Antibody Fv variants against a bacterial cation transporter, followed substitution by substitution

The target is a cation transporter from Eubacteriales, or perhaps one domain of it, and the binder is an antibody Fv with a heavy chain (HC) and a light chain (LC). Every structure and every binding outcome here is computed; nothing has been measured in a lab. Binder residues carry an HC or LC label, and residues are numbered sequentially along each chain.

Target sequence: MGRIETALIRHYLKPTVTSDLPGRLRLSFKGYQMLPKEALPHLHYVQDVMTMLPGVRGAQVNPRIGTALVTYDASMTNREEILRWIATAVDTGLELAQEIDWTKSDVGEEELATMARRRLALRLGQTKK
Starting design, HC then LC: VH: QVQLQQSGPGLVKPSGTLSLTCAVSGASINLFVLYSWVRQSPGRGLEWIGGILGLGFPQYSPSLKSRVTMSVDQPKNQFSLHLTSVTAADTAVYYCARTPNDVTYWGQGTLVTVSS VL: DIQLTQSPSSLSVSVGDRVTITCRASQAIDDYLAWYQQKPGKAPKLLLYAADKLPSGVPSRFSGSGSGTDFTLTISSLQPEDFATYYCQHDHGVHFFGGGTKVEIK

In its modelled pose, the starting design sits on the target's N-terminal helix and the loops nearby. HC Leu34 (CDR-H1) touches target Ile4 and Glu5 and makes a backbone hydrogen bond to Glu5. From CDR-H2, HC Leu53 meets Glu5 and Leu8, HC Phe57 meets Tyr12 and Pro36, and HC Gln59 meets Leu8. The light chain covers the start of the helix: LC Tyr32 lies against Arg3, while LC Asp91 and LC His95 both touch Ile4. This is the first working design.

1. The first variant pairs HC F32M (CDR-H1) with LC Y32Q (CDR-L1). It scores below the working design, which stays as it is. Before the change, HC Phe32 touches target Ile9 and Leu112, and LC Tyr32 rests against Arg3. In the variant neither new side chain has a dependable modelled position, so no new contacts can be read. Both substitutions give up an aromatic ring, which may matter, but the pair doesn't show which one costs more.

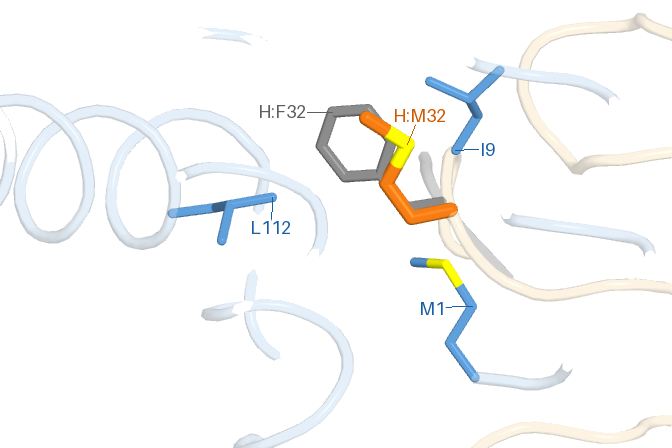
Close-up of HC F32M, with the old side chain in gray, the new one in orange, and target Met1, Ile9 and Leu112 in blue. Throughout, dashed lines are the polar contacts of just the one model drawn; the discussion ignores those that don't recur across predictions.

2. Next is LC Y32R on its own. It is superior by the score and becomes the working design. LC Tyr32 lies against target Arg3, and LC Arg32 keeps that contact while placing a second positive charge close by. Like charges normally repel, so the contacts don't explain the gain. Arginine's long, partly greasy chain may offset some of the repulsion.

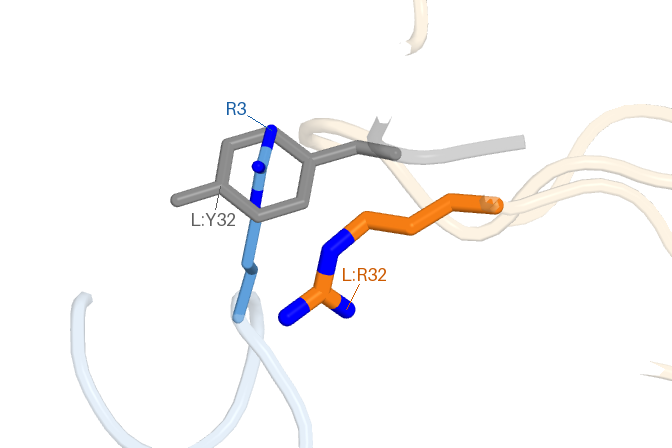
Close-up of LC Y32R beside target Arg3.

3. This variant combines LC R32W with LC G93L (CDR-L3). Its predicted affinity is higher, and both substitutions are carried forward. LC Trp32 still covers target Arg3 and now also reaches Ile4 and Ala7. LC Gly93 makes only slight contact with Ile4, whereas LC Leu93 lies against Ala7, Leu8 and His11. The whole pose shifts as well, and HC Leu55 loses its backbone hydrogen bond to Ala39. Added hydrophobic surface over the helix is a plausible reason for the gain, though the two substitutions can't be credited separately.

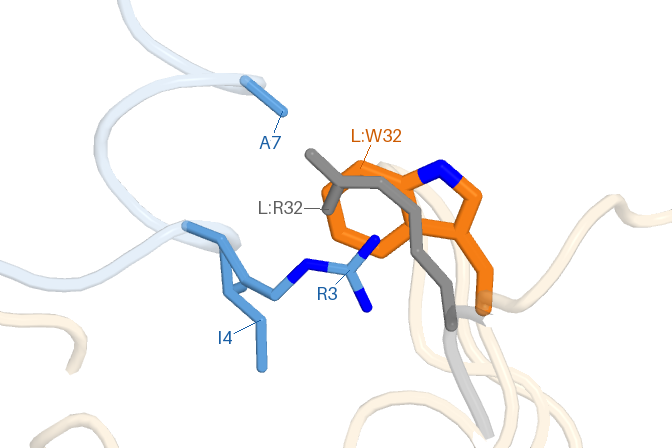
Close-up of LC R32W near target Arg3, Ile4 and Ala7, with the old binder laid onto the new pose.

4. HC P58V changes a CDR-H2 proline. By the score it is level with the working design, so it isn't adopted. HC Pro58 touches target Met34 and makes a backbone hydrogen bond to Tyr12. HC Val58 keeps the hydrogen bond but loses Met34. Both side chains are compact and nonpolar, which may be why so little changes.

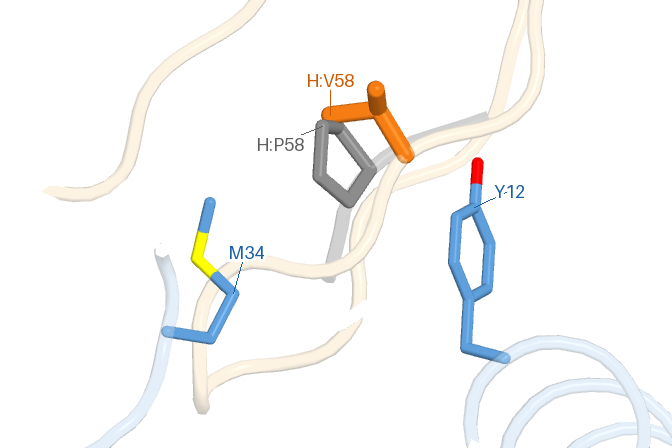
Close-up of HC P58V with target Tyr12 and Met34.

5. HC L53N puts a polar side chain in CDR-H2. The variant scores far below the working design and is dropped. HC Leu53 sits among target Glu5, Leu8 and Ile9, and HC Asn53 has no reliable modelled placement. Asparagine is a poor substitute for leucine beside Leu8 and Ile9, probably because burying its polar amide there brings little in return.

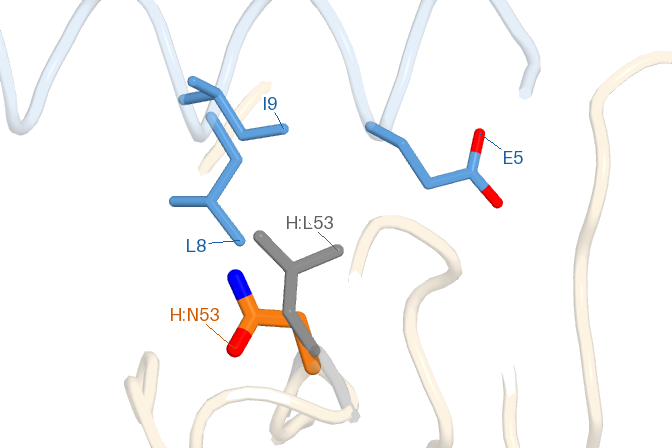
Close-up of HC L53N near target Glu5, Leu8 and Ile9, with the variant laid onto the earlier design's pose.

6. Here HC L55F (CDR-H2) is joined by LC W32Y. The result is a tie by the score, and the working design stands. HC Leu55 has no steady target contact at this stage, while HC Phe55 finds Ile9. On the light chain, LC Tyr32 keeps Arg3 but gives up the Ile4 and Ala7 contacts of LC Trp32. One side gains surface and the other loses it, so the two effects may cancel, but only separate variants could show that.

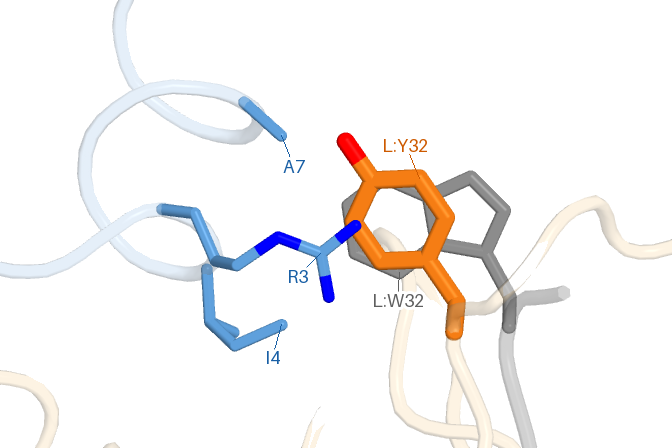
Close-up of LC W32Y with target Arg3, Ile4 and Ala7.

7. LC D31K and LC W32E alter neighboring CDR-L1 residues. Predicted affinity is lower, and neither is kept. LC Asp31 forms a salt bridge with target Arg3 as well as a backbone hydrogen bond to it; LC Lys31 has no steady contact. LC Glu32 does form its own salt bridge with Arg3, but the contacts of LC Trp32 with Ile4 and Ala7 disappear. A lysine near Arg3 is unfavorable on charge grounds, so the new acid may only partly make up for the change next door.

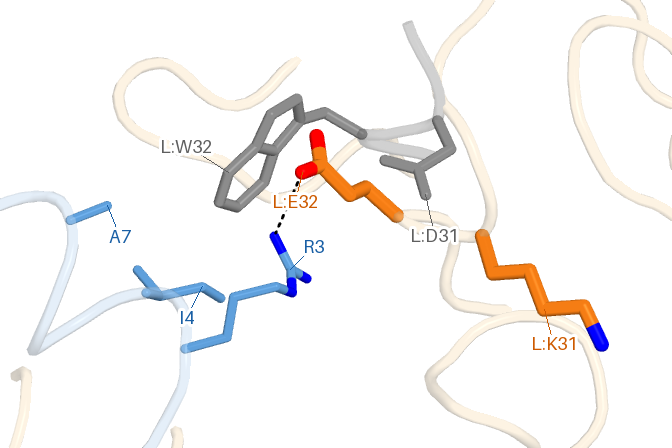
Close-up of LC D31K and LC W32E with target Arg3, Ile4 and Ala7.

8. HC L53F and HC L55M enlarge or reshape two CDR-H2 side chains. Together they score above the working design and are carried forward. HC Phe53 holds on to target Glu5, Leu8 and Ile9 and adds Met34, which HC Met55 also reaches. Some contacts go, including the backbone hydrogen bonds of HC Pro58 to Tyr12 and LC Asp31 to Arg3. Fuller hydrophobic contact around Met34 probably outweighs those losses, with the credit shared between the two.

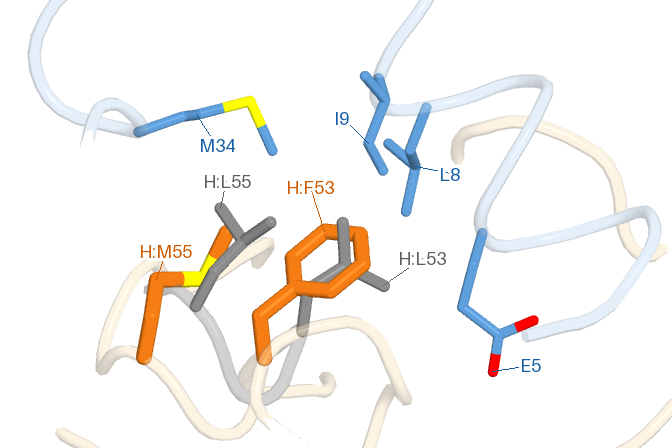
Close-up of HC L53F and HC L55M with target Glu5, Leu8, Ile9 and Met34.

9. LC D91F swaps an acid in CDR-L3 for a large aromatic. It is far inferior by the score, and the working design is unchanged. LC Asp91 touches target Ile4, whereas LC Phe91 can't be placed dependably. A phenylalanine might seem to suit an isoleucine, but it is also much bulkier than aspartate, and lack of room is one possible reason for the drop.

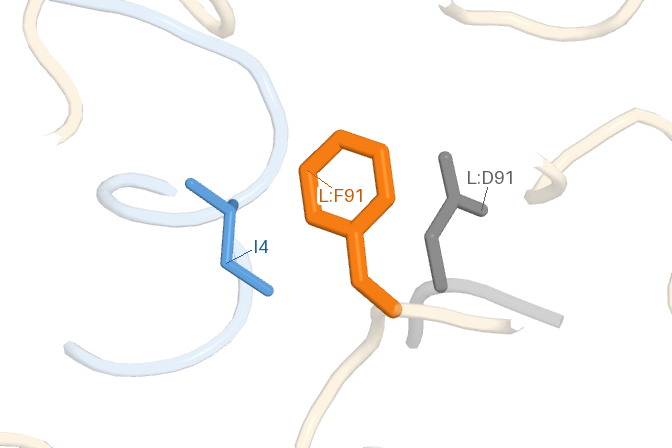
Close-up of LC D91F beside target Ile4.

10. HC F53Y comes together with LC D31S. The variant scores far below the working design and is set aside. HC Phe53 touches target Glu5, Leu8, Ile9 and Met34, and LC Asp31 holds its salt bridge with Arg3. Neither replacement has a trustworthy position in the model. Tyrosine brings a polar hydroxyl into a largely hydrophobic patch, and serine has no charge to pair with Arg3; either could be responsible, or both.

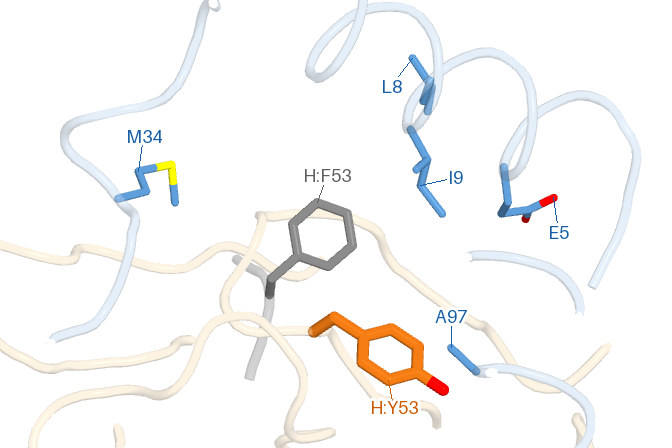
Close-up of HC F53Y with target Glu5, Leu8, Ile9, Met34 and Ala97.

11. HC Q59V is a single CDR-H2 substitution. Predicted affinity rises, and it joins the working design. HC Gln59 touches target Leu8 and Tyr12 and also hydrogen-bonds to Tyr12; HC Val59 keeps only Leu8. Elsewhere HC Phe57 picks up Gly31 and Leu35, and HC Asn30 picks up Trp102, while HC Phe53 and HC Met55 lose Met34. A small hydrophobic side chain suits Leu8, which may count for more than the lost hydrogen bond.

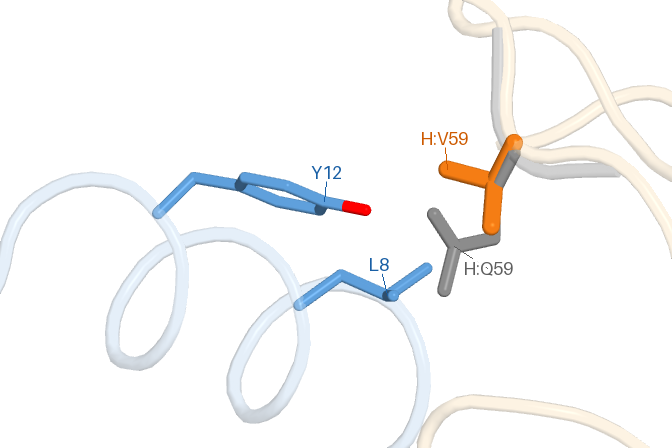
Close-up of HC Q59V with target Leu8 and Tyr12, the old binder laid onto the new pose.

12. HC P58Y returns to the CDR-H2 proline, now in the updated design. It scores far below, and proline stays. HC Pro58 lies against target Met34. HC Tyr58 keeps that contact and adds a side-chain hydrogen bond to the backbone of Gln33, yet HC Met55 loses Pro36 and HC Tyr60 loses Met34. The larger ring may be crowding its neighbors, at a cost one extra hydrogen bond doesn't cover.

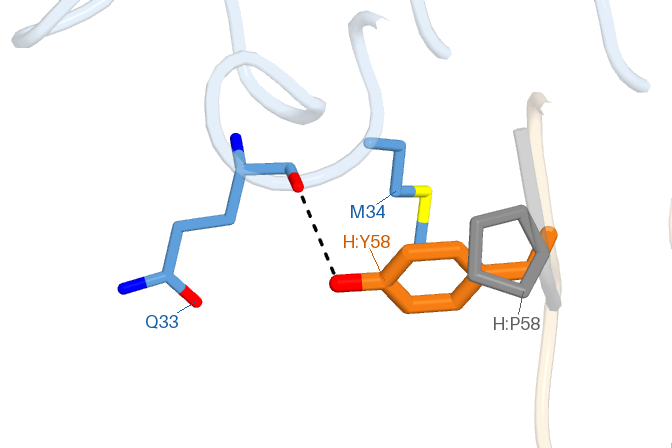
Close-up of HC P58Y with target Gln33 and Met34.

13. HC P58L tries a hydrophobic side chain at the same site. It too is far inferior by the score and isn't kept. HC Leu58 has only marginal contact with target Met34, and the contacts of HC Phe57 with Leu35 and HC Tyr60 with Met34 are lost. Leucine is bulkier than proline or valine, so size is again a reasonable suspect; greasiness alone doesn't rescue the position.

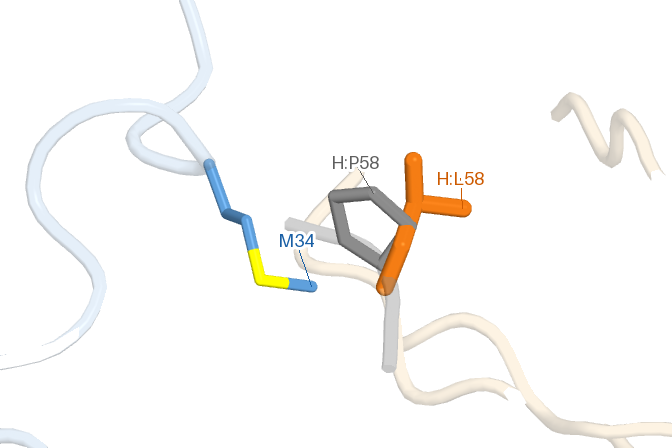
Close-up of HC P58L beside target Met34.

14. HC L34D places an acid in CDR-H1. Predicted affinity falls a long way, and the working design holds. HC Leu34 touches target Glu5 and Leu8 and makes a backbone hydrogen bond to Glu5. HC Asp34 keeps the hydrogen bond and the Glu5 contact but loses Leu8. Putting one negative charge next to another, while giving up a hydrophobic contact, likely explains the fall.

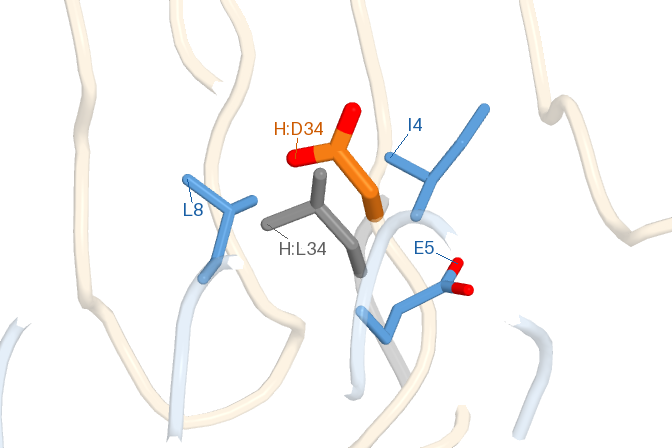
Close-up of HC L34D with target Ile4, Glu5 and Leu8.

15. This variant makes two histidine substitutions, HC F57H (CDR-H2) and HC N101H (CDR-H3). It scores far below the working design and goes no further. HC Phe57 reaches target Tyr12, Gly31, Met34, Leu35 and Pro36, while HC Asn101 touches Gly2. Neither histidine is confidently placed. Histidine is more polar than phenylalanine and a weaker match for that hydrophobic pocket, but the share owed to HC N101H is unknown.

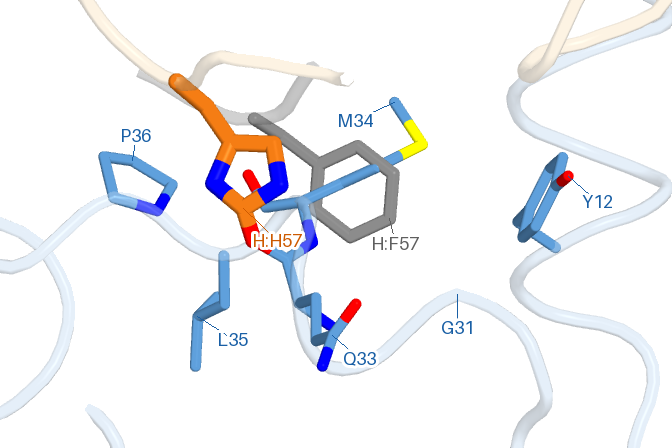
Close-up of HC F57H with target Tyr12, Gly31, Gln33, Met34, Leu35 and Pro36.

16. HC V33W enlarges a CDR-H1 side chain. It is inferior by the score, and valine is retained. HC Val33 has only slight contact with target Met1 and Glu5. HC Trp33 makes fuller contact with Met1, and HC Asn101 gains a side-chain hydrogen bond to the backbone of Arg3. On contacts alone this looks like an improvement, so they don't explain the lower score.

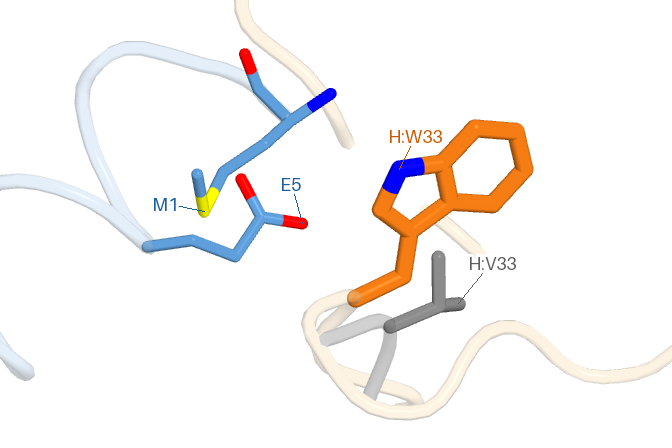
Close-up of HC V33W with target Met1 and Glu5.

17. LC H95P replaces a CDR-L3 histidine. The variant scores far below the working design and is rejected. LC His95 touches target Ile4; LC Pro95 has no steady contact. HC Asn30 also loses Trp102, and HC Leu34 and HC Val59 both lose Leu8. Proline is smaller and more rigid than histidine, which may disturb the loop as well as remove the contact.

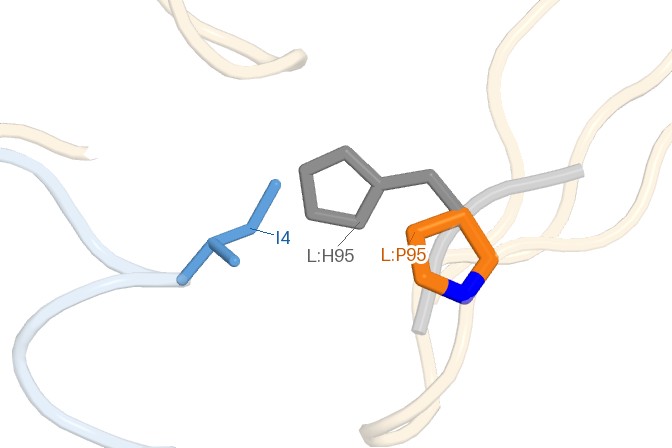
Close-up of LC H95P beside target Ile4.

The best design overall is therefore the one reached with HC Q59V. It differs from the start by HC L53F, HC L55M, HC Q59V, LC Y32W and LC G93L, and it scores far above it.

Final design, HC then LC: VH: QVQLQQSGPGLVKPSGTLSLTCAVSGASINLFVLYSWVRQSPGRGLEWIGGIFGMGFPVYSPSLKSRVTMSVDQPKNQFSLHLTSVTAADTAVYYCARTPNDVTYWGQGTLVTVSS VL: DIQLTQSPSSLSVSVGDRVTITCRASQAIDDWLAWYQQKPGKAPKLLLYAADKLPSGVPSRFSGSGSGTDFTLTISSLQPEDFATYYCQHDHLVHFFGGGTKVEIK

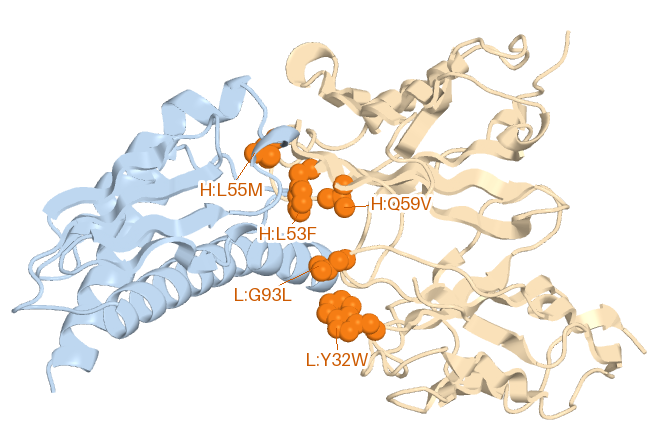
The whole final complex, with the target in pale blue, the binder in pale orange, and the side chains that differ from the start as orange spheres.

What the predictions favor is a hydrophobic CDR-H2 against the target's helix and the loop around Met34, Leu35 and Pro36. HC 53 wants a large, nonpolar side chain: phenylalanine did well alongside HC Met55, asparagine failed alone, and tyrosine failed in company with LC D31S. HC Phe57 is the broadest contact and best left alone, though its histidine test was shared. HC 59 favors valine over glutamine. HC 58 favors compact proline; valine was neutral in an earlier design, while leucine and tyrosine were costly later. In CDR-H1, HC 34 should stay hydrophobic and free of negative charge near Glu5, and HC 33 gains nothing from tryptophan.

On the light chain, an acid at LC 31 suits Arg3, although both variants that removed it carried a second substitution. LC 32 works with tryptophan, and tyrosine may serve nearly as well; arginine beat the original tyrosine, so charge alone doesn't decide this site. Leucine at LC 93 arrived with that tryptophan and shares its credit. LC Asp91 and LC His95, both against Ile4, are best kept. Above all, avoid polar swaps in the hydrophobic patch and added bulk at HC 58, and don't assume that an extra contact means a better predicted binder.